# Tuning a minibinder against a VRR-NUC domain-containing protein

The starting design is an 80-residue helical minibinder that sits against one helix, and the nearby loops, of its target, a VRR-NUC domain-containing protein. All structures and outcomes here are computed predictions, untested by experiment.

Target sequence: MLEKMIEQKLGEAVKAKRGMCLKQTGIKGIPDRMVLLHDGKIGFVEVKQKGKKPRVLQVFRMKQLELLGFKCFVLDDVEQIGGIIDAIQSS

Starting design: GSRTEDKVYELLEELFEEVMKNPEMKDEVKEQLFDVVEQNEDLENEEIFKQFAKILKKNPSPAAEKIVEKFEKRFKKIQS

Predicted structure:
């Protein structure tokens, strides 16, 4: 499945939960999407084509965010979307 | 990627985590590590590692020396 299709399905699932899925472009290697859910829950999602790993800079950015206390996910399969949303909501 | 590239990728991930979590590592050193990968998107993982080791050696501290010793040993094992 193409990366853009997985990204689209993430956005649809977040919208179905009345959340916001924001595209991020402000700093190199930042995860593609910031997911905002009810009760102030925030998670960061790097979307990849199936079997692709994040670039090293993207890994480093995710570890930066995790040290700040945020959850980061690599999404390369639409079946992960439900679990990612649940993990963010339970944070 | 190759098995070697995958192993070095994992090594870099661990090295970076140890650097970023270490309160004795100066922010300038952390920033220099980011600069390597941000400015050099086409570098192979082995070359990235060599550049990280160089940066840590140019900015010596007990923490930097321990990290270099640990990860250079593992890097050499991956390449042998």
């Amino acid at each position: 499945m193409l990366e853009k299709m997985i990204e689209q399905k993430l956005g649809e699932a977040v919208k179905a939960k009345r959340g916001m899925c924001l595209k991020q472009t402000g700093i190199k290697g930042i995860p593609d999407r910031m997911v905002l859910l009810h009760d102030g829950k925030i998670g960061f999602v790097e979307v990849k084509q199936k079997g692709k790993k994040p670039r090293v800079l993207q890994v480093f950015r995710m570890k930066q965010l995790e040290l700040l206390g945020f959850k980061c996910f690599v999404l390369d399969d639409v079946e992960q979307i439900g679990g990612i949303i649940d993990a963010i909501q339970s944070s | 990627g190759s098995r070697t590239e995958d192993k070095v990728y994992e090594l870099l991930e661990e090295l970076f985590e140890e650097v970023m979590k270490n309160p004795e590592m100066k922010d300038e050193v952390k920033e220099q590590l980011f600069d390597v990968v941000e400015q050099n998107e086409d570098l192979e993982n082995e070359e990235i590692f060599k550049q990280f080791a160089k940066i840590l050696k140019k900015n010596p501290s007990p923490a930097a020396e321990k990290i270099v010793e640990k990860f250079e040993k593992r890097f050499k094992k991956i390449q042998s």

Binder Phe16, Phe34, Val37 and Phe52 gather around target Phe60. Along the binder's first helix, Tyr9 hydrogen-bonds to the backbone of target Pro54, Glu13 and Glu17 form salt bridges with target Lys63, and Met20 and Lys21 rest on target Leu67. From the second helix, binder Glu38 pairs with target Arg61.

Each variant is made from, and compared with, the current lead, meaning the best design so far.

## 1. Val37 to Leu

Problem: True or false: the Val37 to Leu variant is predicted to bind less tightly than the starting design.

Solution: False; it is predicted to bind more tightly and becomes the current lead. Both side chains reach from the second helix to target Val56, Leu57 and Phe60, so leucine's extra carbon may fill this hydrophobic patch better. Binder Glu41 also gains a salt bridge with target Lys28.

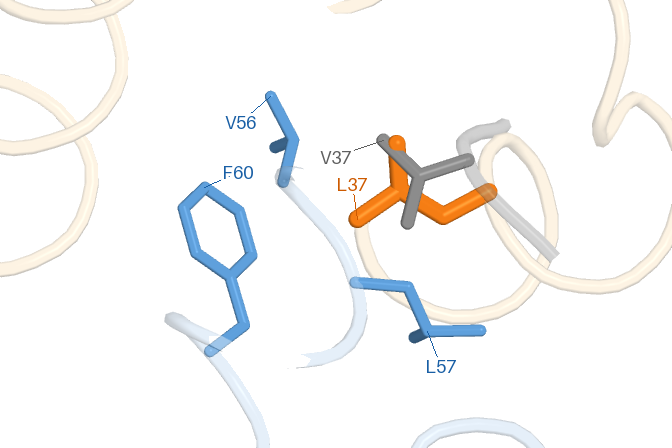
Val37 to Leu, with the old side chain gray, the new one orange, and target Val56, Leu57 and Phe60 blue. Dashes in these pictures mark polar contacts in a single prediction; only those that persist from model to model count as bonds in the text.

## 2. Phe34 to Glu

Problem: Indicate whether Phe34 to Glu raises, lowers or preserves predicted binding.

Solution: It lowers it, and the lead stands. On the second helix, phenylalanine lies against target Leu57, Phe60, Arg61 and Gln64, whereas glutamate offers only a salt bridge to Arg61. Binder Leu37 also loses target Phe60. In this setting, the charge pair apparently cannot repay the lost packing.

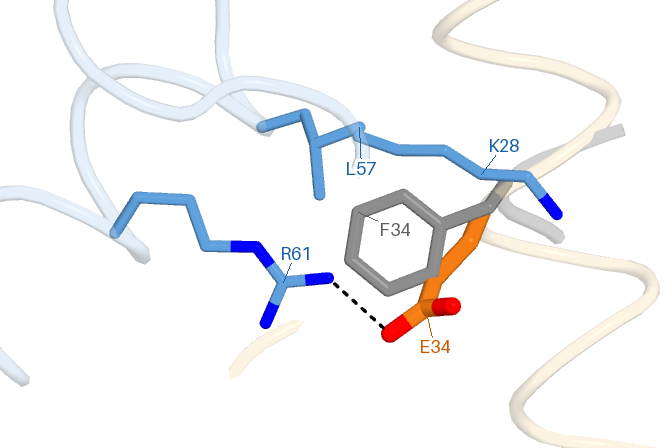
Phe34 to Glu with target Lys28, Leu57 and Arg61, the old binder laid onto the new pose.

## 3. Glu17 to Asp

Problem: What's the likely effect of Glu17 to Asp?

Solution: A predicted gain in binding, so the swap is carried forward. This first-helix position keeps its salt bridge with target Lys63 and now also packs against that lysine. Aspartate is one carbon shorter and may hold the same partner with less flexibility to give up.

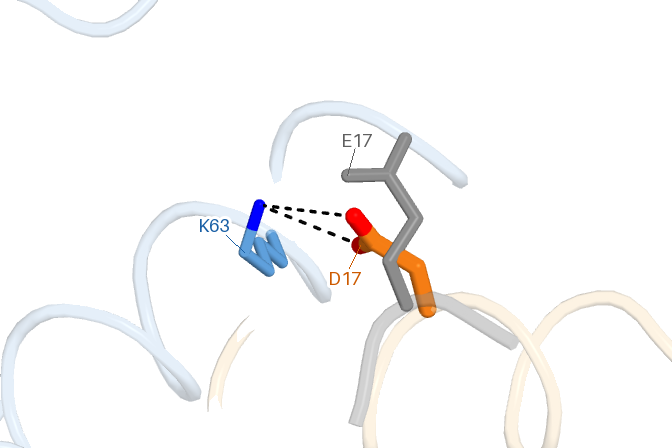
Glu17 to Asp beside target Lys63.

## 4. Leu12 to Val

Problem: True or false: the Leu12 to Val variant is predicted to bind less tightly than the current lead.

Solution: True, and by a wide margin, so Leu12 stays. From the first helix, leucine only grazes target Val56 and Phe60, while valine settles against Val56. However, binder Glu13, Phe16 and Asp17 all stop packing against target Lys63. Valine is shorter and less suited to helices, so it may disturb how this helix sits.

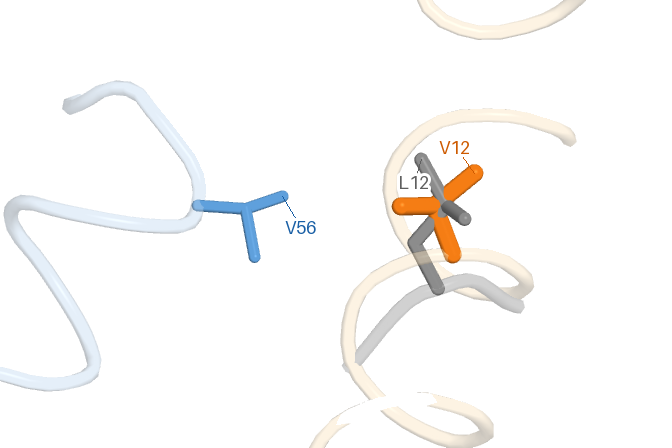
Leu12 to Val with target Val56, the old binder laid onto the new pose.

## 5. Glu38 to Arg

Problem: Indicate whether Glu38 to Arg raises, lowers or preserves modelled binding.

Solution: It lowers it sharply, and the swap is dropped. Glutamate makes a backbone hydrogen bond with target Lys28, touches target Leu57 and forms a salt bridge with target Arg61. Arginine loses all of these and brings its positive charge close to Arg61, probably replacing attraction with repulsion.

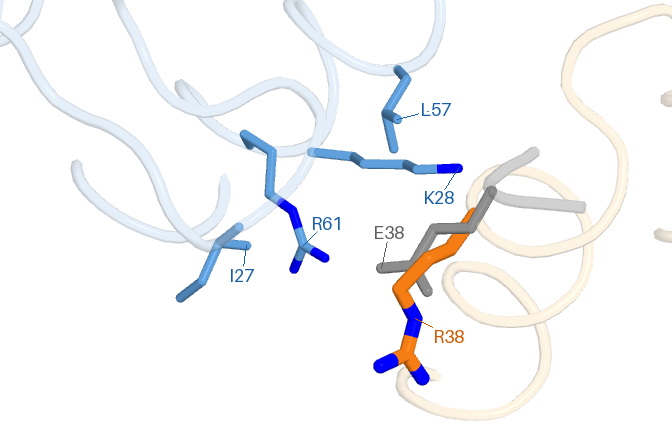
Glu38 to Arg among target Ile27, Lys28, Leu57 and Arg61.

## 6. Phe16 to Leu

Problem: What's the likely effect of Phe16 to Leu?

Solution: A gain in computed binding, giving a new lead. Leucine keeps the contact with target Phe60 but gives up target Lys63. Binder Met20, a turn along the helix, now reaches both, and binder Tyr9 packs against target Pro54. Removing the bulky ring may let neighboring side chains settle closer.

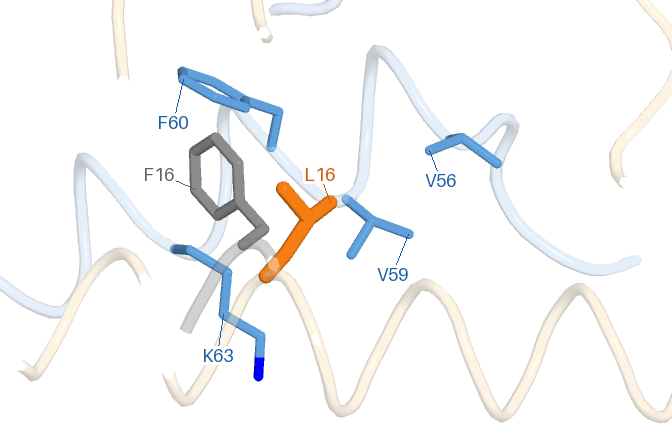
Phe16 to Leu with target Val56, Val59, Phe60 and Lys63.

## 7. Met20 to Glu

Problem: True or false: the Met20 to Glu variant is expected to bind less tightly than the current lead.

Solution: True; the predicted loss is large, and Met20 remains. Methionine spans target Phe60, Lys63, Gln64 and Leu67, but glutamate reaches only the first two. Besides covering less surface, a carboxylate probably pays a price for shedding water beside an aromatic ring.

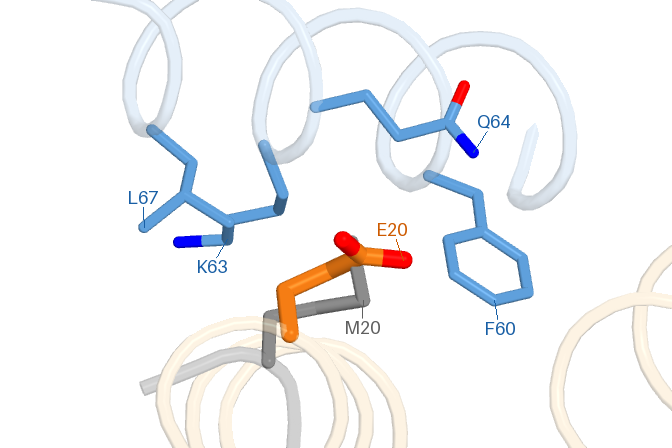
Met20 to Glu with target Phe60, Lys63, Gln64 and Leu67.

## 8. Glu44 to Lys

Problem: Indicate whether Glu44 to Lys raises, lowers or preserves predicted binding.

Solution: It roughly preserves it, and the lead is unchanged. Neither residue at this loop position holds a lasting contact with the target, which may be why reversing the charge matters little. Binder Glu41 loses a salt bridge with target Arg55 at no evident cost.

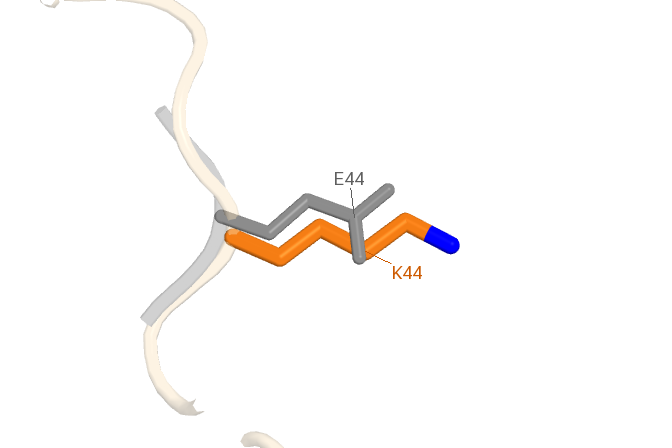
Glu44 to Lys, with no target residue near enough to draw.

## 9. Lys30 to Phe

Problem: What's the likely effect of Lys30 to Phe?

Solution: A large loss in predicted binding, so the swap is discarded. The lysine, on the second helix, only brushes target Phe60. The variant cannot be placed reliably on the target, so contacts cannot explain the result. One possibility is that the rigid ring disrupts the binder's own packing.

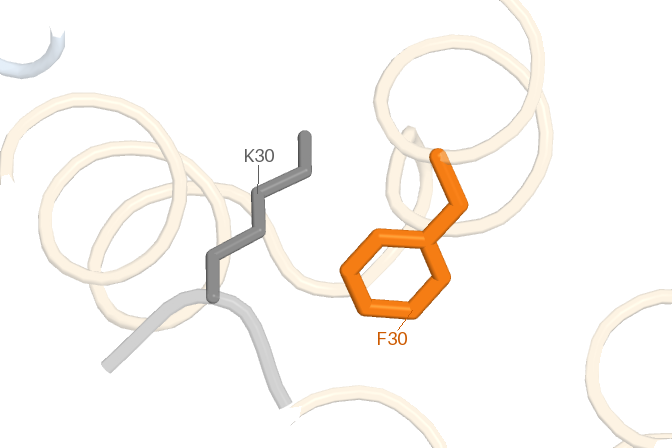
Lys30 to Phe, the variant laid onto the earlier design's pose, with no target residue near enough to draw.

## 10. Asn22 to Thr

Problem: True or false: the Asn22 to Thr variant is predicted to bind less tightly than the current lead.

Solution: False; predicted binding is roughly equal, and Asn22 stays. One small polar residue replaces another in a loop, and neither engages the target consistently. Binder Met20 slips away from target Lys63 with little apparent consequence.

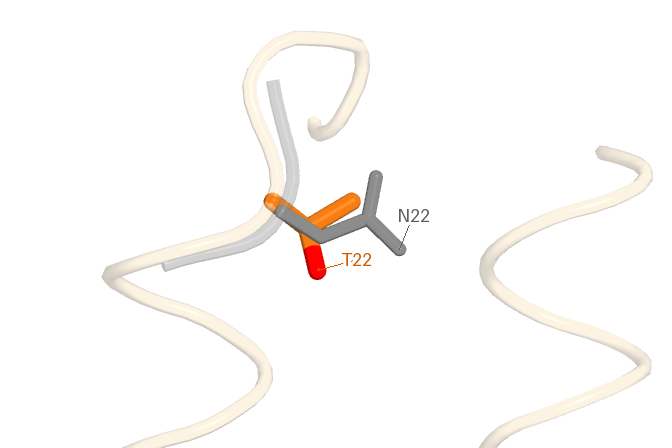
Asn22 to Thr, with no target residue within drawing range.

## 11. Glu13 to Trp

Problem: Indicate whether Glu13 to Trp raises, lowers or preserves computed binding.

Solution: It leaves it about the same, and the swap is not kept. In the lead, this first-helix glutamate touches only target Val59. Tryptophan adds target Pro54, Met62 and Lys63. A broader footprint need not help: the new packing may be offset by losing a negative charge near a positive surface.

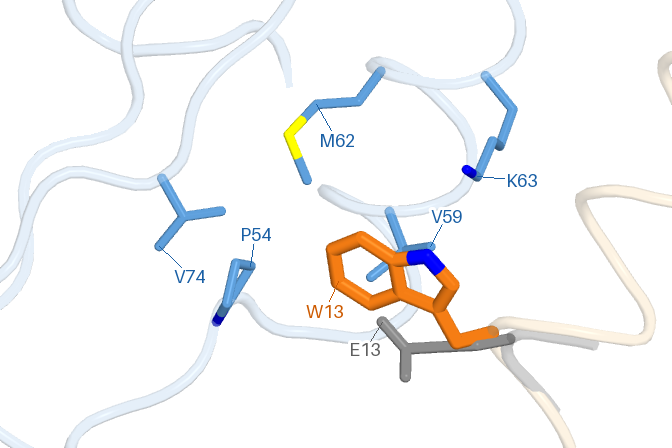
Glu13 to Trp with target Pro54, Val59, Met62, Lys63 and Val74.

## 12. Phe34 to Glu

Problem: What's the likely effect of Phe34 to Glu in the current lead?

Solution: A predicted gain in binding, and this variant takes the lead. Phenylalanine contacts target Leu57, Phe60 and Arg61. Glutamate keeps the last two and adds a salt bridge to Arg61. Binder Glu38 also recovers its links to target Lys28, Leu57 and Arg61.

In variant 2, the same swap made the salt bridge without the packing. The binder has since acquired Asp17 and Leu16, and either or both may allow the better fit. A swap's value can depend on its surroundings.

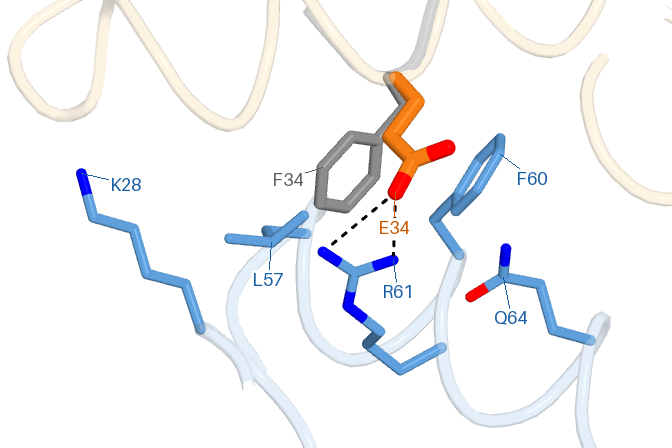
Phe34 to Glu with target Lys28, Leu57, Phe60, Arg61 and Gln64.

## 13. Leu16 to Phe

Problem: True or false: the Leu16 to Phe variant is expected to bind less tightly than the current lead.

Solution: True, so Leu16 is retained. The ring touches target Val56 and Val59 as well as Phe60, but binder Leu37 loses target Val56, and binder Asp17 ends up near the like charge of target Glu66. As variant 6 suggested, extra bulk here seems to crowd the neighbors.

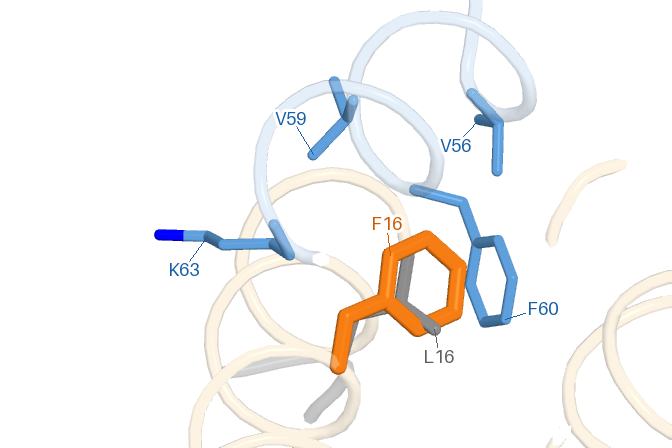
Leu16 to Phe with target Val56, Val59, Phe60 and Lys63.

## 14. Met20 to Glu

Problem: Indicate whether Met20 to Glu raises, lowers or preserves the current lead's predicted binding.

Solution: It lowers it, and methionine stays. Glutamate holds on to target Phe60 and Lys63 but loses Gln64, while the salt bridge from binder Glu41 to target Lys28 disappears. The penalty is milder than in variant 7, but both results suggest that this site prefers a nonpolar chain to an acid.

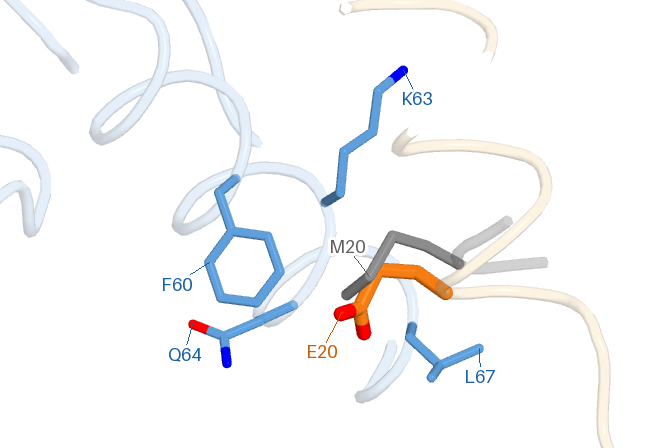
Met20 to Glu beside target Phe60, Lys63, Gln64 and Leu67.

## 15. Leu37 to Asp

Problem: What's the likely effect of Leu37 to Asp?

Solution: A steep fall in modelled binding, so the lead stands. Aspartate still meets target Val56 and Leu57 but, unlike leucine, falls short of Phe60. Valine, leucine and aspartate together suggest that this patch rewards hydrophobic reach and penalizes a buried charge.

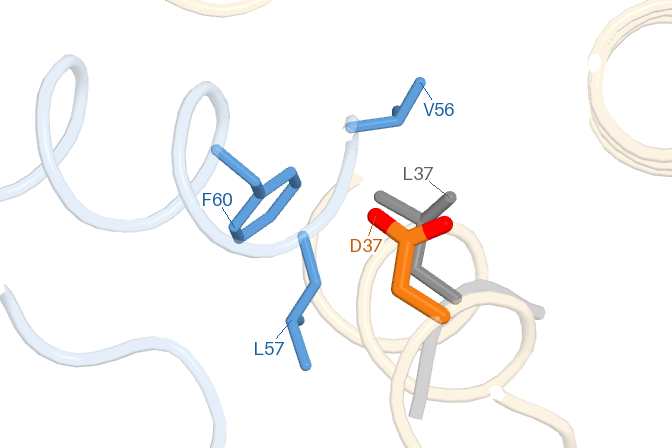
Leu37 to Asp with target Val56, Leu57 and Phe60.

## 16. Glu41 to Pro

Problem: True or false: the Glu41 to Pro variant is predicted to bind less tightly than the current lead.

Solution: False; computed binding is about equal, and Glu41 remains. Proline removes this loop's salt bridge with target Lys28, and binder Glu38 loses its backbone hydrogen bond to the same lysine. These links appear dispensable, perhaps because water readily replaces them.

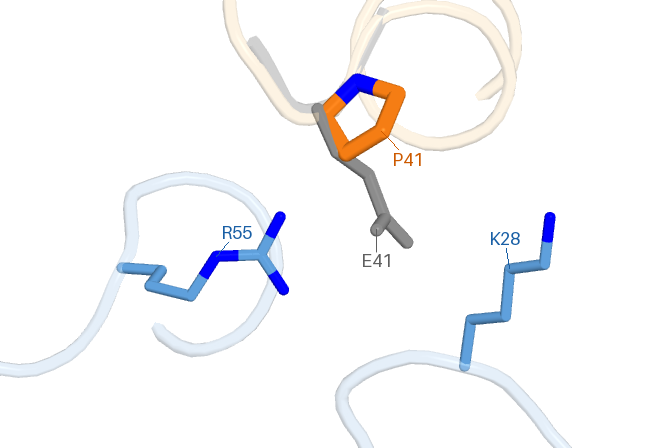
Glu41 to Pro with target Lys28 and Arg55.

## 17. Lys30 to Gly

Problem: Indicate whether Lys30 to Gly raises, lowers or preserves expected binding.

Solution: It more or less preserves it, and the swap is not adopted. Glycine, like lysine, only skims target Phe60, though some first-helix contacts shift. Since the side chain can go, the loss in variant 9 more plausibly comes from adding the ring than from removing the charge.

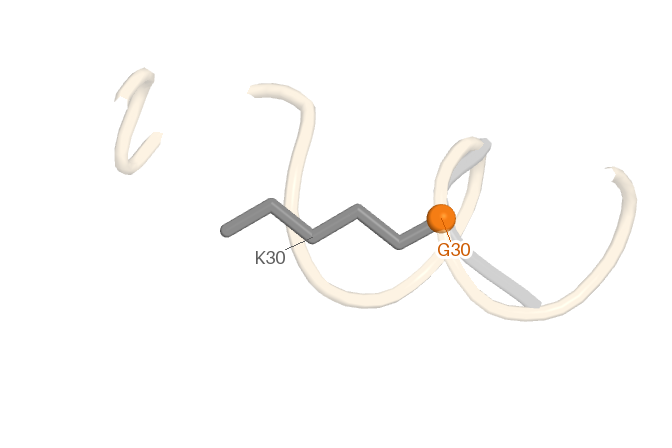
Lys30 to Gly, with no target residue close enough to show.

## 18. Lys26 to Gly

Problem: What's the likely effect of Lys26 to Gly?

Solution: No real change in predicted binding, and the lead keeps Lys26. This loop position has no persistent target partner before or after the swap, so there is probably little to lose.

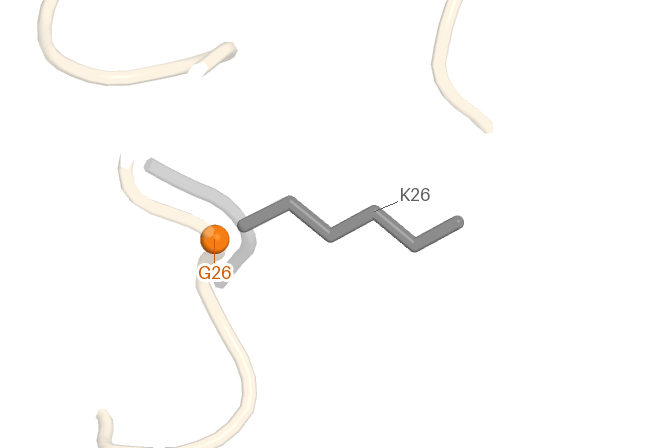
Lys26 to Gly, with no target residue near enough to appear.

## The resulting design

The best design overall is variant 12, which carries Phe16 to Leu, Glu17 to Asp, Phe34 to Glu and Val37 to Leu. It is predicted to bind far better than the starting design, and its interface is modelled with confidence.

Final design: GSRTEDKVYELLEELLDEVMKNPEMKDEVKEQLEDVLEQNEDLENEEIFKQFAKILKKNPSPAAEKIVEKFEKRFKKIQS

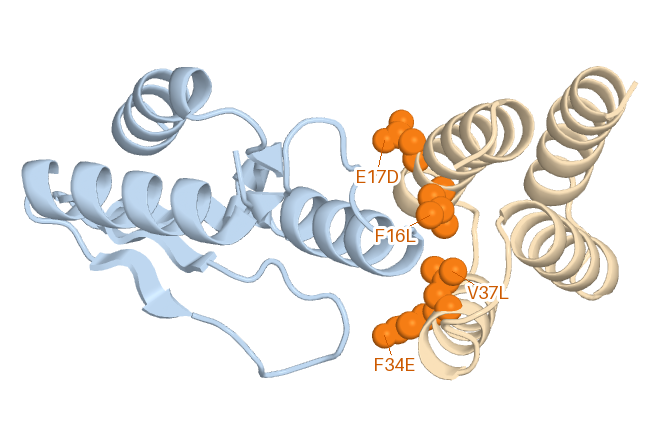
The whole final complex, with the target pale blue, the binder pale orange and side chains that differ from the start as orange spheres.

## What this target wants from a binder

The predictions favor flexible, nonpolar side chains around target Val56, Leu57 and Phe60: leucine at binder positions 16 and 37, and methionine at 20. Binder Leu12 is worth keeping despite its light contact. Binder Tyr9, against target Lys53, Pro54 and Val56, also belongs to the interface, although no swap tests it.

Around this center, the predictions favor acids facing the target's positive charges: binder Asp17 at target Lys63, and binder Glu34 and Glu38 at target Arg61. Glu34 helps in the binder that already has Leu16 and Asp17, where it also rests on target Phe60.

The models argue against acids at binder positions 20 and 37, arginine at 38, valine at 12, and phenylalanine at 16 or 30. They show little to gain from tryptophan at 13, glycine at 30, or the loop swaps tried at 22, 26, 41 and 44.